A tyrosine stands out at this site on mouse prolactin-3D1, offering a ring to pack against and a hydroxyl for hydrogen bonding. A 70-residue minibinder is modelled against it and the surrounding surface. Every structure and binding effect described here comes from prediction, not measurement.

Target: SKPTAMVPTEDLYTRLAELLHNTFILAADVYREFDLDFFDKTWITDRTLPLCHTASIHTPENREEVHETKTEDLLKAMINVSISWKEPLKHLVSALTALPGASESMGKKAADIKGRNLVILEGLQTIYNRSQANIEENENFDYPAWSGLEELQSPNEDTHLFAVYNLCRCIKRDIHKIDSYIKVLRCRVVFQNEC

Starting binder: MDEELYEELFEEYGDDPDVRRFLYALERYAEQHGEEEADDVLDMLLDFLEDDDGSGFFSIDDLAQKIFNQ

The two are predicted to dock like this:
Amino acid sequence: SKPTAMVPTEDLYTRLAELLHNTFILAADVYREFDLDFFDKTWITDRTLPLCHTASIHTPENREEVHETKTEDLLKAMINVSISWKEPLKHLVSALTALPGASESMGKKAADIKGRNLVILEGLQTIYNRSQANIEENENFDYPAWSGLEELQSPNEDTHLFAVYNLCRCIKRDIHKIDSYIKVLRCRVVFQNEC
Amino acid sequence: MDEELYEELFEEYGDDPDVRRFLYALERYAEQHGEEEADDVLDMLLDFLEDDDGSGFFSIDDLAQKIFNQ
Repeated sequence: SKPTAMVPTEDLYTRLAELLHNTFILAADVYREFDLDFFDKTWITDRTLPLCHTASIHTPENREEVHETKTEDLLKAMINVSISWKEPLKHLVSALTALPGASESMGKKAADIKGRNLVILEGLQTIYNRSQANIEENENFDYPAWSGLEELQSPNEDTHLFAVYNLCRCIKRDIHKIDSYIKVLRCRVVFQNEC
Repeated sequence: MDEELYEELFEEYGDDPDVRRFLYALERYAEQHGEEEADDVLDMLLDFLEDDDGSGFFSIDDLAQKIFNQ
């Protein structure tokens, strides 16, 4: 593969936008597949939805807020989200791969998402570091710890399945958000806010 | 609750798990908080869906968290 450091910034935004869009489609597919298999069970419909572990990362929630947010701050938020998913995605892949009754497709798609998250993170960090000339590459990124492992490894089938469901829901939510942000950032660089 | 609007949203957007779960949670919400409150929430969902251009700048999931997890 081509070294990211040799790719012009404008091309990195284009590659990231394509990668994020396709990763969103993949995450939405996994979420939809799991939902179809398990949503009609009474225990799922009667449970309140927990917050995603990334909810504490401050991100814009509408078009106006995104447009008012500096490129550097959006990049930092996106990096924090991507980093925060490194560990949960490892466990999600294991859980979906091992889940009785789950299609082989879901585990493979989850593994694909995990690999794409690493590539996304590398691209975002490269763009961010280029915009931070003369600043330490190891910036202080504050991202929330994921505390869902106990529920995910629960011997109680309902607790386990609900934990898996929520990881699928939350990865789709978060990839969708950063896909939206990269489109705005690409527009700022490529079209100079003509969007 | 406006059952005609509910059914229209379910038919048009029910393939989206976030929307489907939102609508099911809304039925429970109506039982707990009353039909008028549920209609207000249904109208909020409609507003979000009509403004959605697929961008993802807003989240049905985040809306559900604010309404149903309080």

That tyrosine, target Tyr31, meets Pro17 and Asp18 of the binder's second helix. A binder loop lays Phe57 against target Val66 and Val184, while acids on the fourth helix face target Arg169, Arg173 and Lys177. Each step edits the running best binder, initially this one.

Q: What happens with tryptophan in place of both Phe57 and Asp62, and serine in place of Asn69?

A: Predicted affinity falls slightly, so the start stays. Trp57 keeps most of the loop's packing, but Trp62 gives up salt bridges to target Arg173 and Lys177, and Ser69 loses a hydrogen bond to the target's Leu49 backbone. Those polar losses may explain the decline.

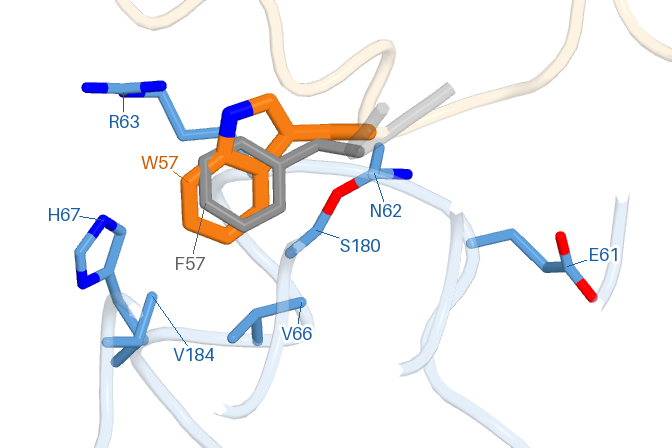
Tryptophan (orange) in place of Phe57 (gray), with target residues including Arg63, Val66 and His67 in blue. These views use one predicted model apiece and draw its polar contacts as dashes; the text follows the consensus of the predictions, so the two can differ.

Q: What about tryptophan in place of Asp15 and glutamine in place of Ser55, both in loops?

A: The pair is predicted to impair binding slightly and is dropped. Position 15 only grazes target Arg32 either way, while Gln55 gains contacts with target Arg63 and Ser180. The contacts do not explain the loss.

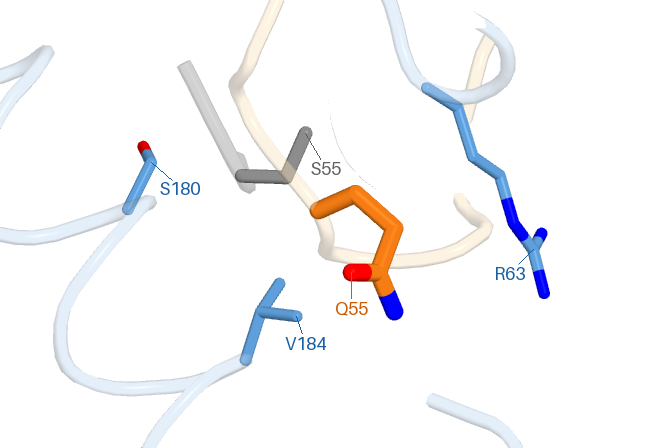
Glutamine in place of Ser55, with target Arg63, Ser180 and Val184.

Q: How do leucine in place of Ala25 and proline in place of Gly56 fare?

A: Predicted affinity rises slightly, making this the running best. On the second helix, Leu25 reaches target Thr45, where alanine had no steady contact. Pro56 keeps the backbone hydrogen bond to target Ser180 and may stiffen the loop. Either edit could be responsible.

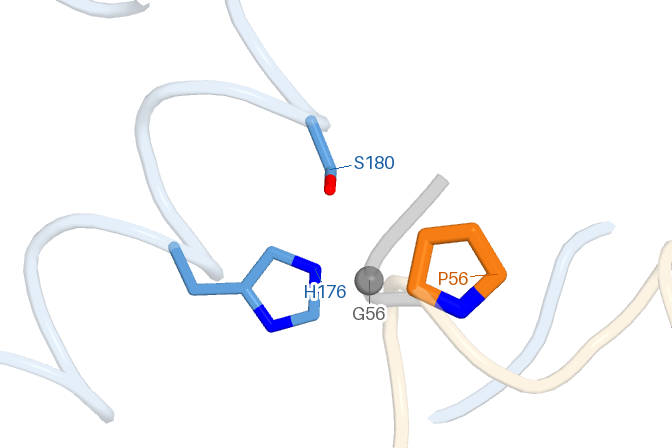
Proline in place of Gly56, with target His176 and Ser180.

Q: What follows from aspartate in place of Ser59 and phenylalanine in place of Asp61?

A: Predicted binding is about the same, and neither is kept. In a shifted pose, loop residue 59 goes from marginal contact to a salt bridge with target Lys172. Phe61 trades a bridge with target Arg169 for broader packing, so gains and losses may cancel.

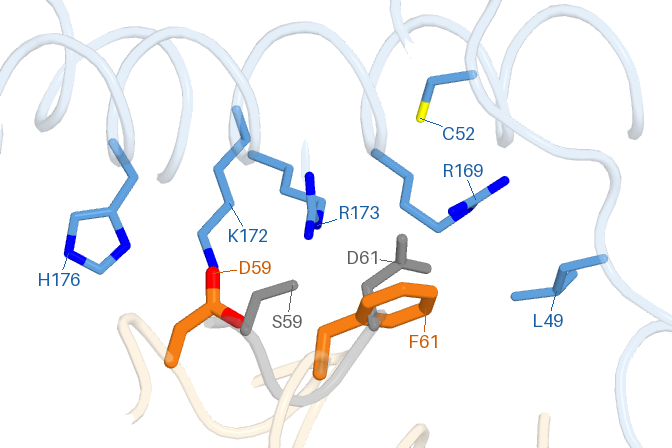
Phenylalanine in place of Asp61 and aspartate in place of Ser59, with target Leu49, Arg169 and Lys172.

Q: And tyrosine in place of Arg21, with glutamine in place of Arg28?

A: These second-helix edits are predicted to impair binding and are discarded. Tyr21 contacts target Asp35, Phe39 and Tyr165 but loses arginine's hydrogen bonds to the target backbone at Ile44 and Arg47. Neutral Gln28 forfeits a salt bridge with target Asp46. Either loss might matter.

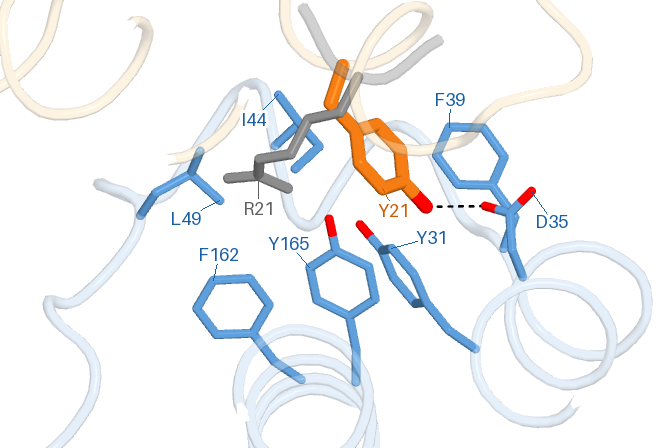
Tyrosine in place of Arg21, with target Asp35, Phe39, Ile44 and Tyr165.

Q: What if glutamine in place of Arg28 comes with alanine in place of Leu25 and glycine in place of Pro56?

A: Predicted affinity holds roughly steady, and the running best stands. Positions 25 and 28 largely let go of target Thr45, and the pose shifts, drawing binder Phe57 off target Val66. New hydrogen bonds from binder Arg21 to target Tyr31 and Tyr165 may compensate.

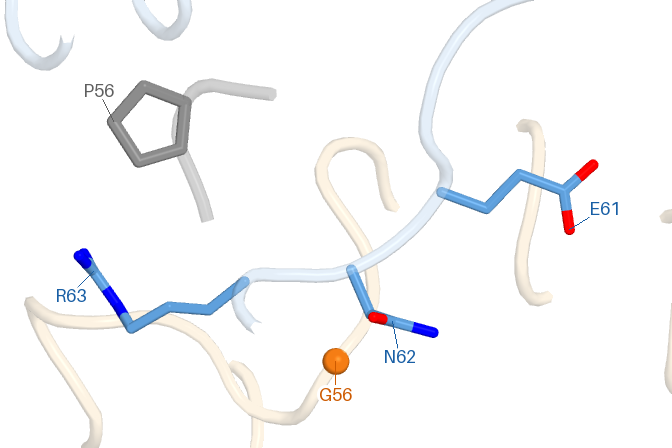
Glycine in place of Pro56, with the old binder overlaid on the new pose beside target Glu61, Asn62 and Arg63.

Q: What comes of histidine in place of Arg28 and glutamine in place of Asp52?

A: Little changes in predicted binding, so both are set aside. The pose shifts, and His28 keeps the hydrogen bond to the target's Thr45 backbone without bridging to Asp46, suggesting that bridge is dispensable. In the loop, Gln52 merely brushes target Arg63.

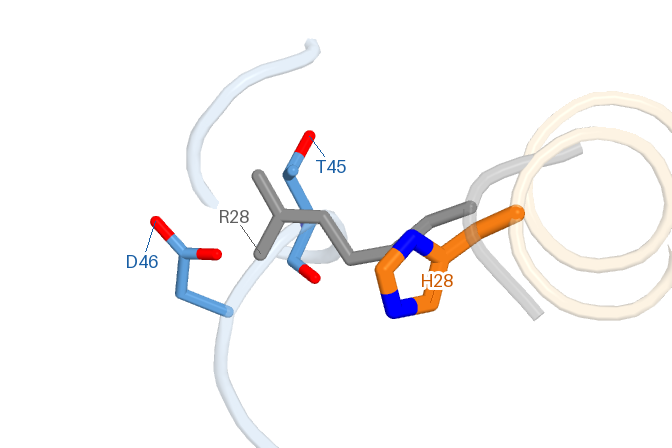
Histidine in place of Arg28, with target Thr45 and Asp46.

Q: How about leucine in place of Arg21 and aspartate in place of Tyr24?

A: Predicted affinity rises sharply, and both edits join the running best. Leu21 exchanges arginine's hydrogen bonds for a purely nonpolar fit against target Phe39, Ile44 and Leu49. Asp24 forms a salt bridge with target Lys41, which tyrosine only rested against. Binder Arg28 takes over the bonds to the target backbone at Ile44 and Arg47. Matching an oily patch and a neighboring charge plausibly explains the gain, though neither edit is tested alone.

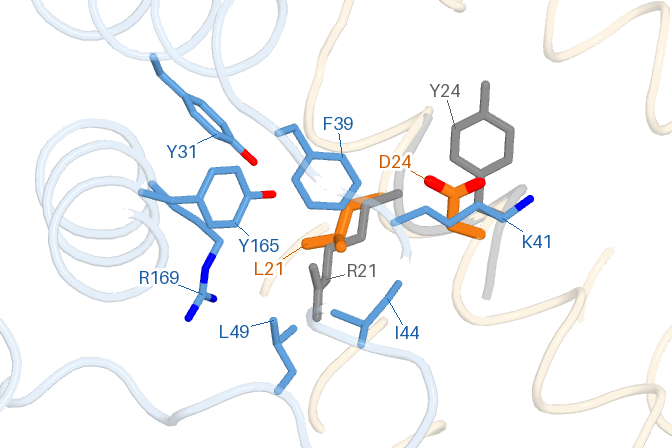
Leucine in place of Arg21 and aspartate in place of Tyr24, with target Phe39, Lys41, Ile44 and Leu49.

Q: What happens with aspartate in place of both Glu35 and Gly54, and valine in place of Gln65?

A: Predicted binding is essentially unchanged, and none is retained. Binder position 35 stays out of contact, while Asp54 gains a backbone hydrogen bond to target Arg63. On the fourth helix, Val65 still touches target Leu51 but loses Leu49 and Pro50, perhaps an even trade.

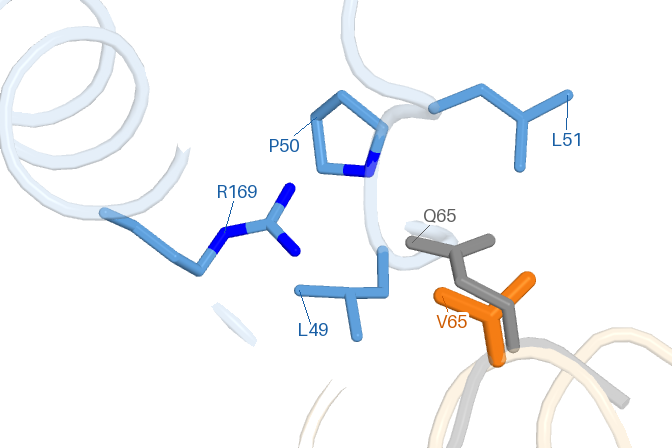
Valine in place of Gln65, with target Leu49, Pro50 and Leu51.

Q: Where do histidine in place of Arg20 and glutamate in place of Phe57 lead?

A: Predicted affinity stays about level, leaving the running best as it is. His20 swaps a salt bridge with target Asp35 for a hydrogen bond. Glu57 loses the ring's contacts with target Tyr181 and Val184 but pairs with target Arg63, so charge may make up for packing.

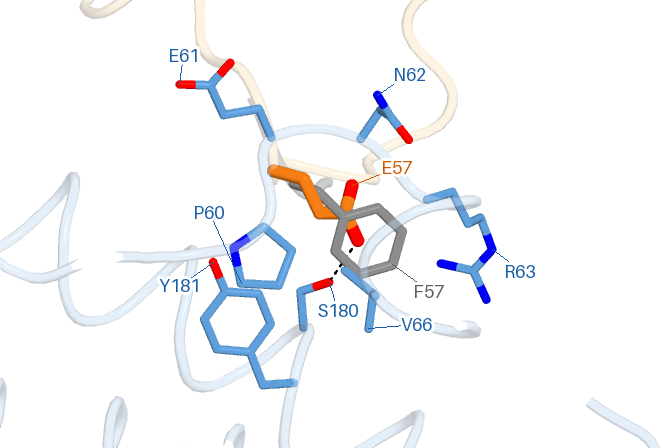
Glutamate in place of Phe57, with target Arg63, Val66 and Ser180.

Q: What about tryptophan in place of Pro17, and isoleucine in place of both Asp18 and Phe57?

A: This step is predicted to impair binding severely and is rejected. No reliable pose emerges, so the new contacts cannot be read. Disturbing the grip around target Tyr31 and Lys172 together with the loop's packing may remove too much support at once.

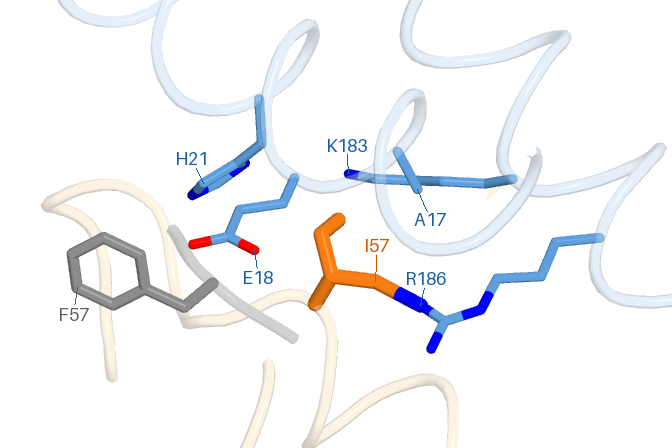
Isoleucine in place of Phe57, with the old binder overlaid on the new pose beside target His21, Lys183 and Arg186.

Q: How does the binder fare with aspartate in place of Ser55, and valine in place of both Phe58 and Gln65?

A: The combination is predicted to improve binding slightly and becomes the running best. Asp55 settles against target Asn62 and Arg63, where serine made little contact, and Val58 touches target Asn62 instead of Glu61. Val65 again keeps only target Leu51. Since it also appeared in a neutral step, the loop edits may matter more.

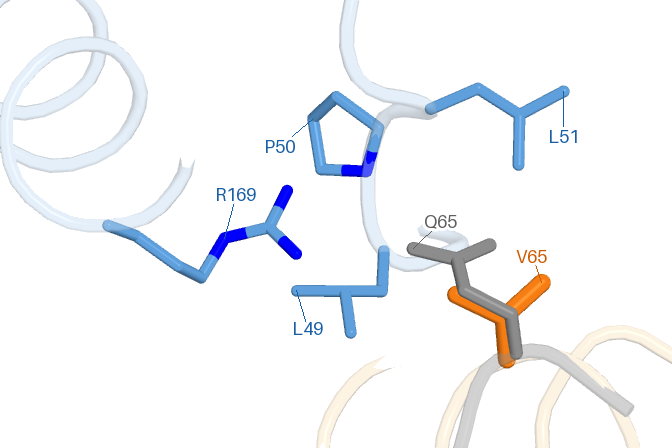
Valine in place of Gln65, with target Leu49, Leu51 and Arg169.

Q: What follows from valine in place of Asp18 and tryptophan in place of Pro56?

A: Predicted affinity falls, and the edits are dropped. Valine can make neither aspartate's hydrogen bond to target Tyr31 nor its salt bridge to target Lys172, a likely cause. Trp56, like the proline, scarcely reaches the target.

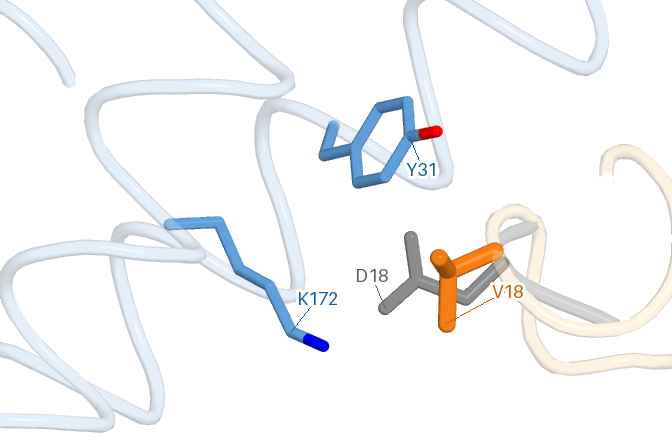
Valine in place of Asp18, with target Tyr31 and Lys172.

Q: And arginine in place of Leu21, with glutamate in place of Asp61?

A: Together they are predicted to impair binding, so neither is kept. The glutamate preserves the bridges to target Arg169 and Arg173. Arg21 loses contact with target Phe39, and binder Asp24 and Glu27 lose their bridges to target Lys41. Returning a charge to the nonpolar patch seems the likelier cause.

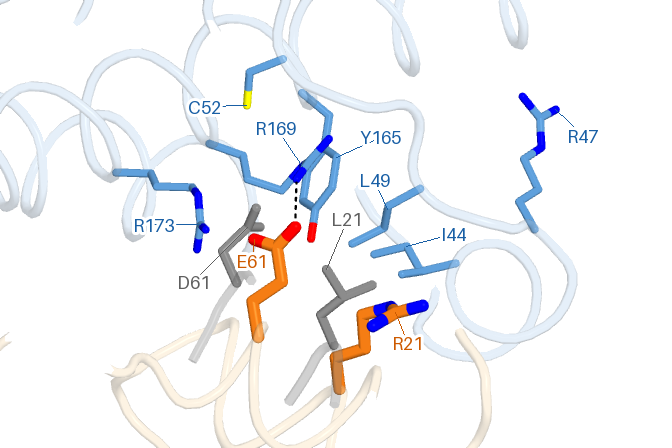
Arginine in place of Leu21 and glutamate in place of Asp61, with target Ile44, Leu49, Arg169 and Arg173.

The overall best carries Leu21, Asp24, Leu25, Asp55, Pro56, Val58 and Val65, and is predicted to bind far better than the start, with a confidently modelled interface.

Final binder: MDEELYEELFEEYGDDPDVRLFLDLLERYAEQHGEEEADDVLDMLLDFLEDDDGDPFVSIDDLAVKIFNQ

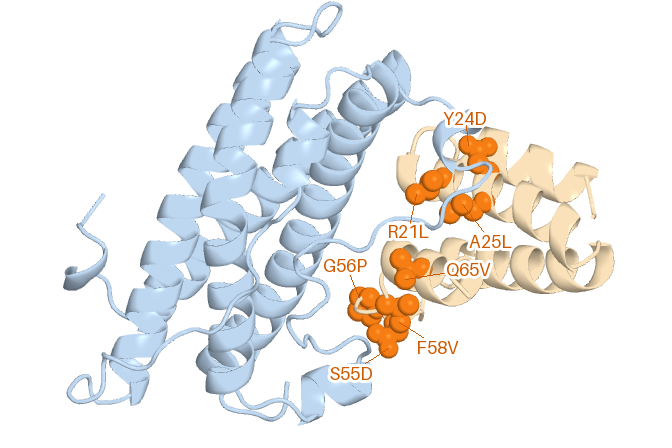
The final complex, with the target pale blue, the binder pale orange and side chains that differ from the start as orange spheres.

The predictions favor a second helix with leucines at 21 and 25 for target Phe39, Ile44 and Leu49, acids at 24 and 27 for target Lys41, and Pro17 and Asp18 beside target Tyr31. In the loop, they favor close contact with target Asn62 and Arg63, with Phe57 supplying packing, although glutamate there was tolerated in one combination. On the fourth helix, acids at 61 and 62 suit the target's basic residues. Because edits always came in groups, the cautions are inferences: avoid arginine or tyrosine at binder position 21, nonpolar replacements for Asp18, and a bulky aromatic in place of Asp62.